The target was a DUF2622 domain-containing protein from an unclassified Cupriavidus. Its binding site was mostly helical, with a strand and nearby loops along the edges.

Target sequence: MQYLVRVTIHNGTGEEYAALHKQMEAISFHRYVRDGSTGKYSVLPDATYIGERAEDGGSIRDAVSRIAATCAPAKAAPEVFVTLSSGTWWSGLRQAA

The binder was a nanobody (VHH) of 120 residues, numbered here sequentially along the chain rather than by an antibody scheme.

Starting design: DVQLVESGGGLVQAGGSLGLSCAASGTISDYDMMGWYRQAPGKQREMVATSITESFTTYADSAKGRFTISRDNAKNTVYLQMNSLKPEDTAVYYCNYVEFDSLRRAKHYWGQGTQVTVSS

A model of the two together, with the target as the first chain:
Amino acid sequence: MQYLVRVTIHNGTGEEYAALHKQMEAISFHRYVRDGSTGKYSVLPDATYIGERAEDGGSIRDAVSRIAATCAPAKAAPEVFVTLSSGTWWSGLRQAA
Amino acid sequence: DVQLVESGGGLVQAGGSLGLSCAASGTISDYDMMGWYRQAPGKQREMVATSITESFTTYADSAKGRFTISRDNAKNTVYLQMNSLKPEDTAVYYCNYVEFDSLRRAKHYWGQGTQVTVSS
Repeated sequence: MQYLVRVTIHNGTGEEYAALHKQMEAISFHRYVRDGSTGKYSVLPDATYIGERAEDGGSIRDAVSRIAATCAPAKAAPEVFVTLSSGTWWSGLRQAA
Repeated sequence: DVQLVESGGGLVQAGGSLGLSCAASGTISDYDMMGWYRQAPGKQREMVATSITESFTTYADSAKGRFTISRDNAKNTVYLQMNSLKPEDTAVYYCNYVEFDSLRRAKHYWGQGTQVTVSS
């Protein structure tokens, strides 16, 4: 199943978000989408991720909530939103290198 | 407070296997995270394997297919089985415990580290 995940770390630093991006990559969630017609990658806004996993959405939410909290220890619990994606459409995204 | 007792490090030849264990004691919860990190000389500490939930685990790319994390909640112990070891796996390996409070804020605890040396 394809999921879209959005995370906000309250008063998050660049270092905390960099750690979050690394951890999300390790669970197969990427900050980019591939244009099937051009093969080029576009960067999703802020801490938005897309990925393919077999687990249910509640399990994804729980895992991401824990990961995000570990990236910003002793801060307020991060905001995490998880939704199933059946298609994606975008405009105005920067191209990845 | 959480106390971590690591064991299993040592010297091993390339291609060999080594098992690490880390027992947690103190204010322990099955909901807390446990995992393994490592730090080689001149490098930053990096995640190797994490038991995120009882059934949700993750591995660094360098560990996939060779290392296996497992957790025994009855013993509050996490294990790392390392197979097909390479010289580049040489590092100090750290047990990590992440406590979550009632507001879901994370606090990290670290073991003292155990040296793993893989000779060619």

At the outset, the binder's CDR2 lay against target A26, I27, A63 and I67, and CDR1 reached target R66. CDR3 covered target A69 and T70 and ran along the target loop from P73 to A77. Nothing was measured: all structures and outcomes below were computed.

## Trial 1: Y31E/H108F

When Y31E/H108F was introduced into the starting design, predicted binding held steady. In CDR1, E31 kept the backbone hydrogen bond to target R66 and added a salt bridge. In CDR3, F108 still rested on target T70 and P73 but lacked histidine's hydrogen bond to the T70 backbone. Binder I52 and A106 also lost hydrogen bonds, so gains and losses may have cancelled.

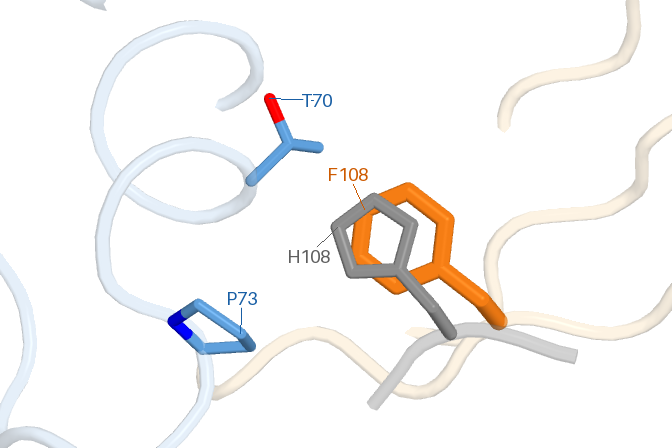
H108F beside target T70 and P73, with the old side chain in gray, the new one in orange and target residues in blue. Only one of the repeated predictions is pictured each time, with dashes for its possible hydrogen bonds; the text counts only contacts that most of the models share.

## Trial 2: L103P

The L103P mutant was expected to bind less avidly than the running best. Either residue at this CDR3 position only grazed target A77. However, binder R105 left target K75 and A76, and binder A106 lost its backbone hydrogen bond to target A74. Proline restricts the backbone and may have reshaped the loop.

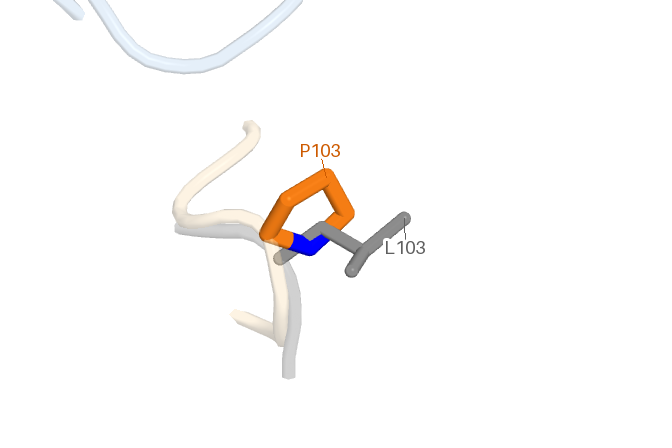
L103P, with no target residue near enough to be drawn.

## Trial 3: Y59H/R105L

Computationally, the binder carrying Y59H/R105L bound far less favorably than the running best. Y59 in CDR2 had only brushed target A26, whereas R105 in CDR3 had lain along target A74, K75 and A76. The mutant could not be placed reliably on the target, and the two replacements could not be judged separately.

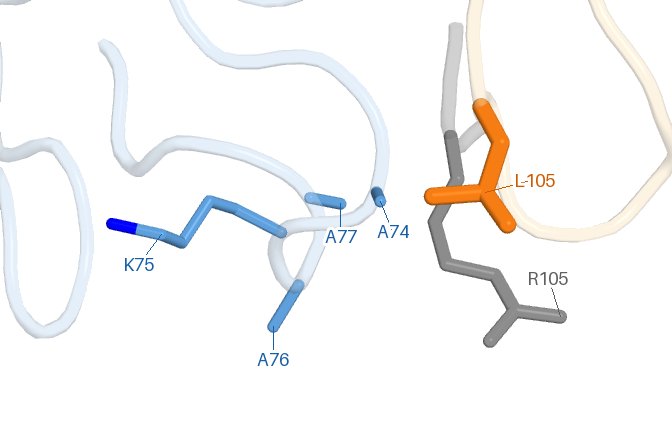
R105L beside target A74, K75, A76 and A77.

## Trial 4: Y31D

Y31D was modeled next, and it appeared to leave binding unaffected. Aspartate preserved the backbone hydrogen bond to target R66 and formed a salt bridge with it, as glutamate had. An exposed ion pair often barely repays the cost of displacing water, which could explain the tie.

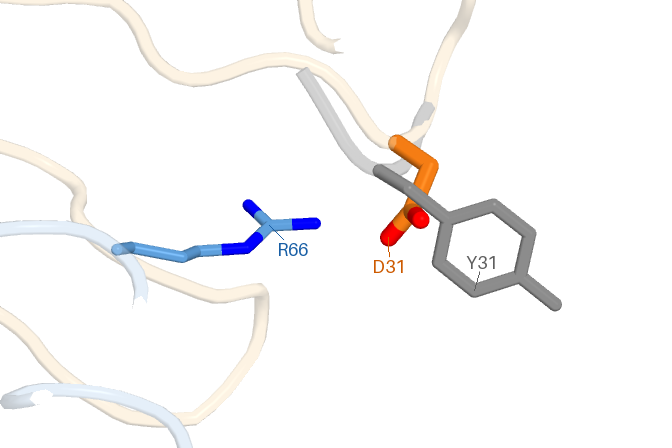
Y31D beside target R66.

## Trial 5: T53E/R105Q

Introducing T53E/R105Q sharply decreased predicted affinity. T53 in CDR2 had been at the fringe of target R66, and binder R105 had lined the target loop. An acid near an arginine might seem attractive, but no dependable bound structure emerged to show which replacement caused the loss.

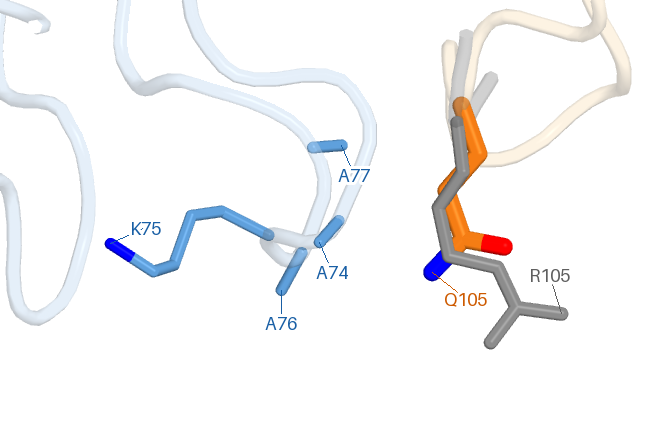
R105Q beside target A74, K75, A76 and A77.

## Trial 6: A106H

When A106H was introduced into the running best, predicted binding declined steeply. In CDR3, the alanine had nestled against target A69 and T70 while its backbone hydrogen-bonded to that of target A74. The mutant's placement was uncertain, but a histidine ring was plausibly too bulky for so close an approach.

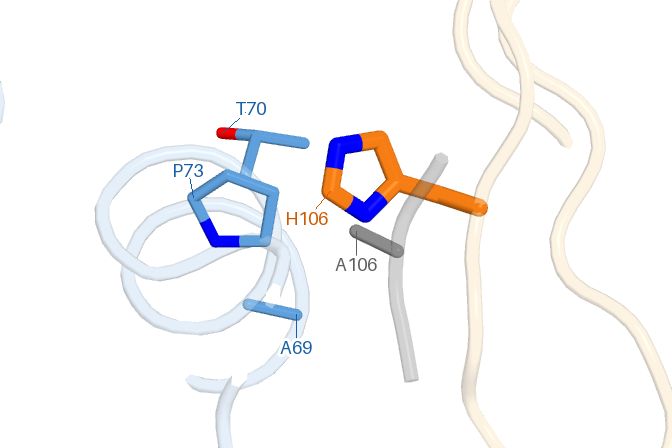
A106H beside target A69, T70 and P73.

## Trial 7: I52V

The I52V mutant was expected to bind more avidly than the running best. Valine, one carbon smaller, retained this CDR2 position's contacts with target A63, R66 and I67, including the backbone hydrogen bond to R66. Binder T58 lost its hydrogen bond to target A26, and binder F100 left target A69. The contacts did not explain the gain, though a smaller side chain may have fitted the helix better. I52V was carried forward.

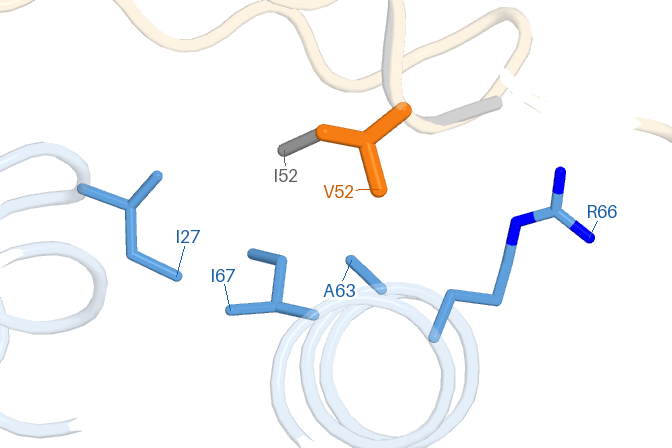
I52V beside target I27, A63, R66 and I67.

## Trial 8: T58A

Computationally, the binder carrying T58A bound favorably compared with the running best. The CDR2 threonine had leaned on target I27, while alanine sat against target A26. Binder Y59 gained a backbone-to-backbone hydrogen bond with target A26, and framework Y37 gained a hydrogen bond to target Q23. Trimming the side chain apparently let this face settle closer to the helix. T58A joined I52V in the running best.

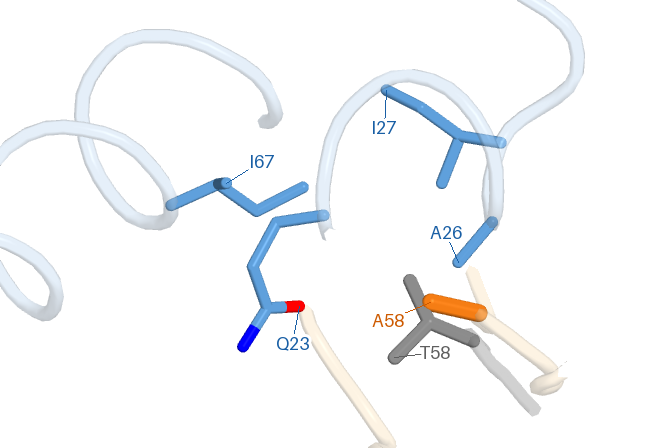
T58A beside target Q23, A26, I27 and I67.

## Trial 9: Y59F

In the model, Y59F appeared to leave binding unaffected. The hydrogen bond to target A26 came from the binder's backbone, so removing the tyrosine hydroxyl left it intact.

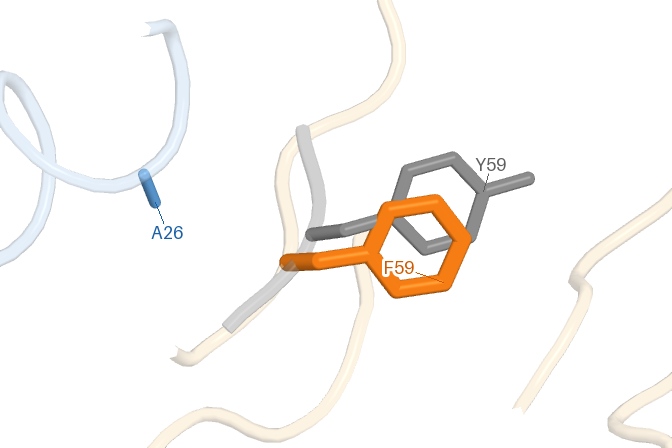
Y59F beside target A26.

## Trial 10: F100L/L103G

Introducing F100L/L103G greatly decreased predicted affinity. L100 still touched target R66, and G103 remained marginal to target A77. Elsewhere in CDR3, A106 shifted from target T70 toward P73, and R105 left target K75. The loss of the aromatic ring, the flexibility of glycine, or both may have unsettled the loop.

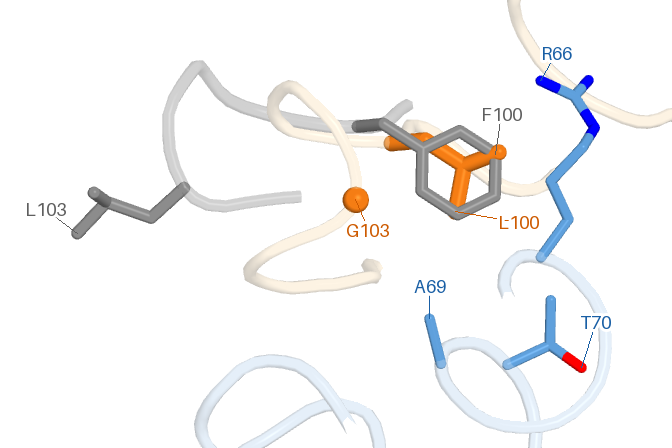
F100L/L103G beside target R66, A69 and T70.

## Trial 11: S55Y

When S55Y was introduced into the running best, predicted binding held steady. Both serine and tyrosine at this CDR2 position merely skimmed target E55, so the added ring seemed to find little surface to bury.

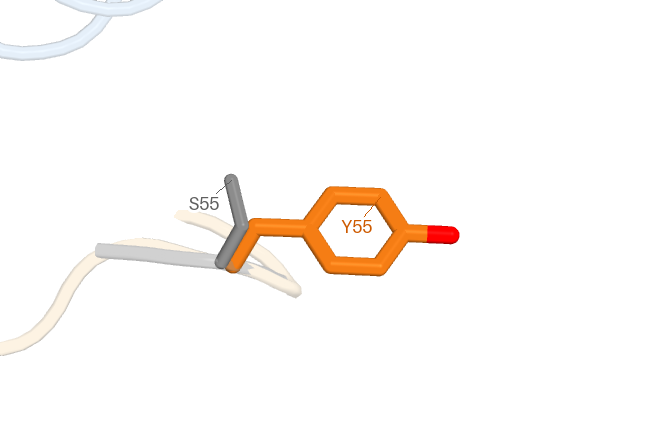
S55Y, with no target residue within drawing range.

## Trial 12: R105K

The R105K mutant was expected to bind much as the running best did. Arginine had by then been touching only target K75, while lysine also reached A74 and A76. Binder F100 gained contact with target T70, but binder A58 left target A26. Broader coverage of the loop brought no net predicted benefit.

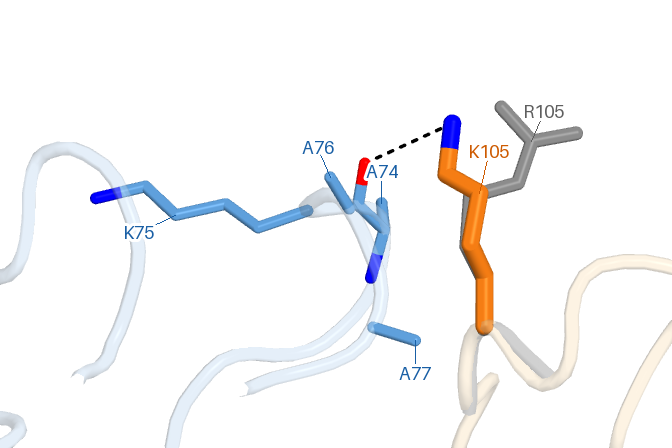
R105K beside target A74, K75, A76 and A77.

## Trial 13: A58D

Computationally, the binder carrying A58D bound far less favorably than the running best. Aspartate lay on target I27 instead of A26, and the hydrogen bonds from binder Y37 and Y59 that had arrived with alanine disappeared. Like threonine, it probably held the surfaces apart, with the added cost of a charge against a hydrophobic residue.

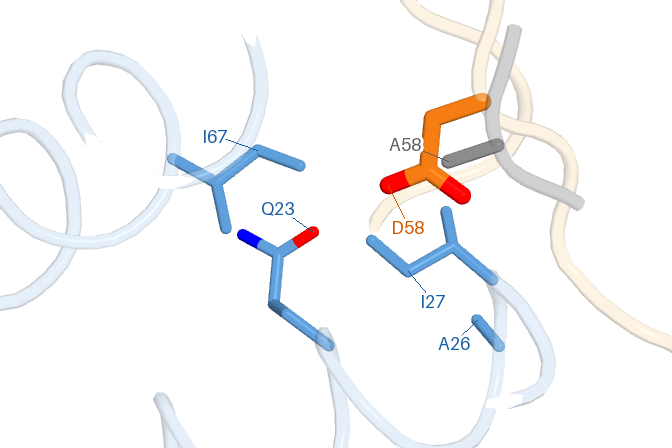
A58D beside target Q23, A26, I27 and I67.

## Trial 14: Y59H

Modeled on its own, Y59H appeared to leave binding unaffected. Histidine maintained the backbone hydrogen bond with target A26. This cast suspicion on R105L in trial 3, although the binder had changed since then.

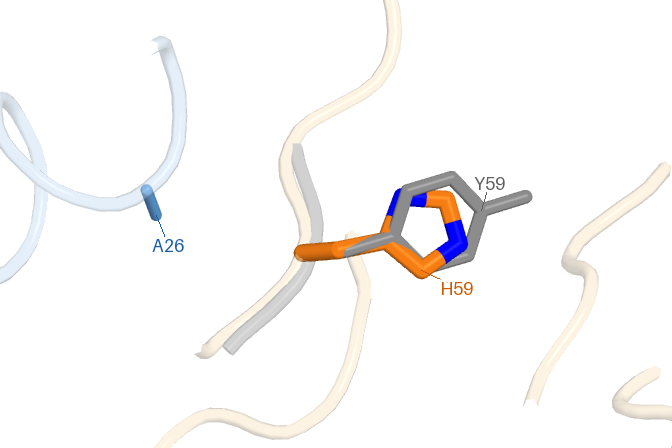
Y59H beside target A26.

## Trial 15: Y31D/F56V

Introducing Y31D/F56V increased predicted affinity. D31 formed a salt bridge with target R66, and the backbone hydrogen bond to that arginine passed to binder D32. In CDR2, V56 kept target I27, E55 and A63 but gave up the phenylalanine's contacts with R53 and I60. Binder F100 extended onto target A69 and T70, while binder M33 left target R66. Y31D alone had been neutral earlier, which hinted at a role for the valine. Both replacements were carried forward.

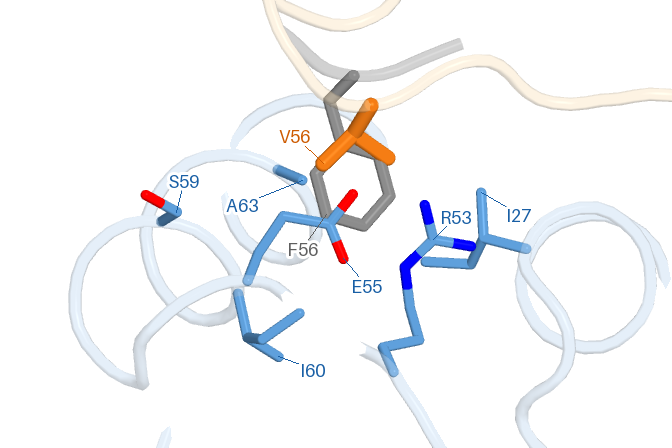
F56V beside target I27, R53, E55, S59, I60 and A63.

## Trial 16: Y59F

When Y59F was introduced into the updated running best, predicted binding again held steady. The backbone hydrogen bond with target A26 persisted, and the hydroxyl still seemed dispensable.

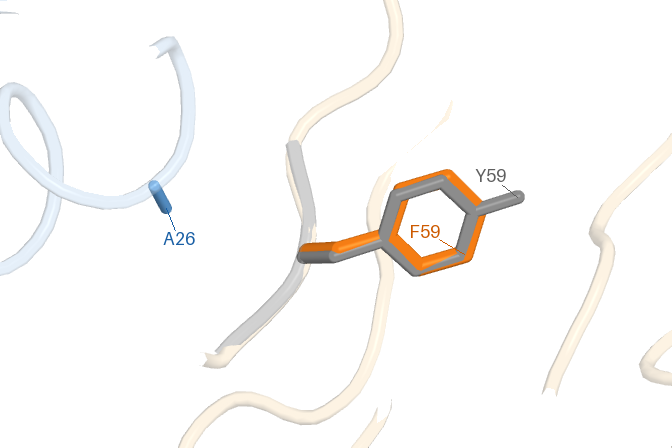
Y59F beside target A26.

## Trial 17: V56F

The V56F mutant was expected to bind less avidly than the running best. Phenylalanine regained target R53 and I60, but binder F100 left target A69, and the backbone hydrogen bond to target R66 returned from binder D32 to D31. Because D31 was retained, this reversal isolated the benefit of valine. The larger ring touched more residues, yet perhaps kept the rest of the binder from seating as well.

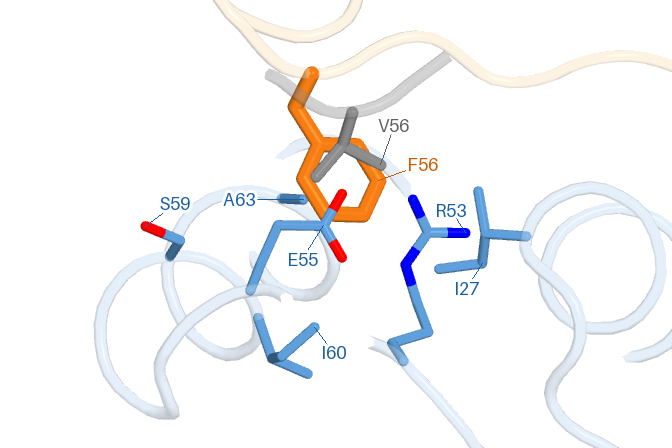
V56F beside target I27, R53, E55, S59, I60 and A63.

## Trial 18: Y59F/A106P

Computationally, the binder carrying Y59F/A106P bound comparably to the running best. F59 kept its backbone bond with target A26. P106, having no amide hydrogen, lost the bond to target A74, but stayed on target A69 and T70 and added P73. Farther away, binder M47 left target Q23 and binder V56 left target I27. Compact proline seemed to fit where histidine had not, and its packing may have offset the missing bond.

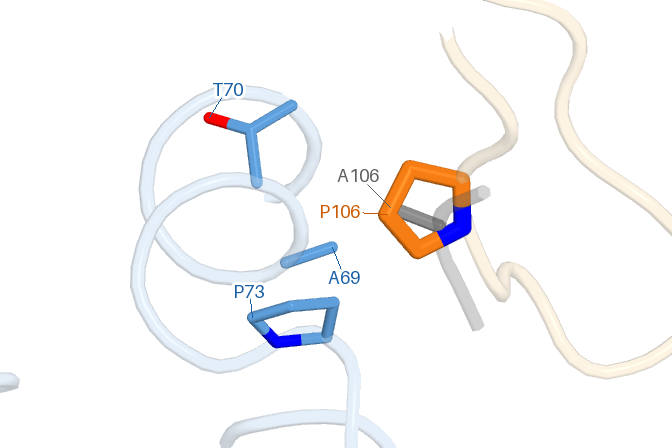
A106P beside target A69, T70 and P73.

## Trial 19: R105Q

R105Q, modeled alone, appeared to leave binding unaffected. Glutamine rested on target K75 as arginine had, although binder R104 lost a hydrogen bond to target S65. A positive charge at binder position 105 was thus unnecessary here. That pointed toward T53E in trial 5, with the caveat that the background differed.

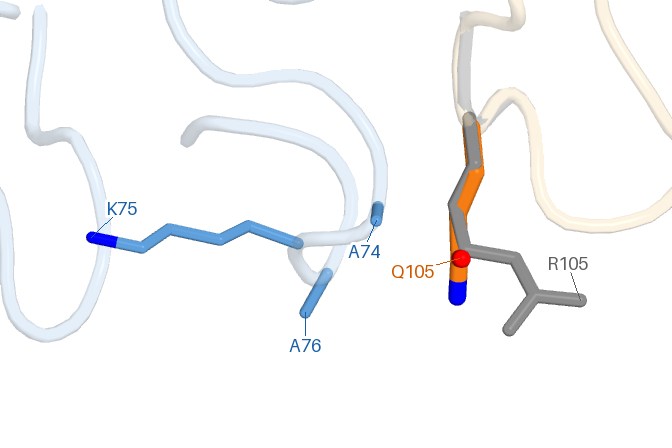
R105Q beside target A74, K75 and A76.

## The resulting design

The overall best came from trial 15 and carried Y31D/I52V/F56V/T58A. It was predicted to bind far better than the starting design, with a confidently modeled interface.

Final design: DVQLVESGGGLVQAGGSLGLSCAASGTISDDDMMGWYRQAPGKQREMVATSVTESVTAYADSAKGRFTISRDNAKNTVYLQMNSLKPEDTAVYYCNYVEFDSLRRAKHYWGQGTQVTVSS

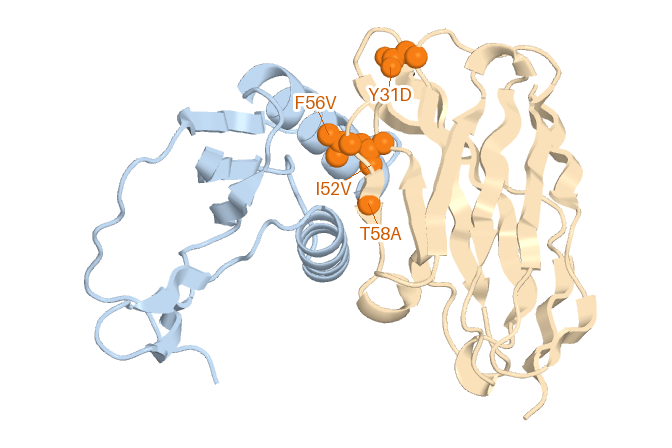
The whole final complex, with the target in pale blue, the binder in pale orange and side chains that differ from the start as orange spheres.

## What this target wants from a binder

Above all, the predictions favored small, nonpolar CDR2 side chains against the target helices: valine at binder position 52 on target A63, R66 and I67, valine at 56 on target I27, E55 and A63, and alanine at 58 on target A26. Larger residues did worse at all three, especially aspartate at 58. Binder position 59 bonded through its backbone and accepted tyrosine, phenylalanine or histidine. In CDR1, D31 and D32 engaged target R66, although the salt bridge alone brought no predicted gain.

Around target T70, the favored design retained binder M33, V98, F100, A106 and H108. Binder position 106 suited a compact residue, alanine or proline, while 105 tolerated arginine, lysine or glutamine in the later designs.

The predictions argued against histidine at binder position 106 and proline at 103. They also disfavored Y59H/R105L, T53E/R105Q and F100L/L103G, though no single member of those pairs was shown to be responsible. Overall, they favored a close fit to the helices over extra bulk or extra contacts.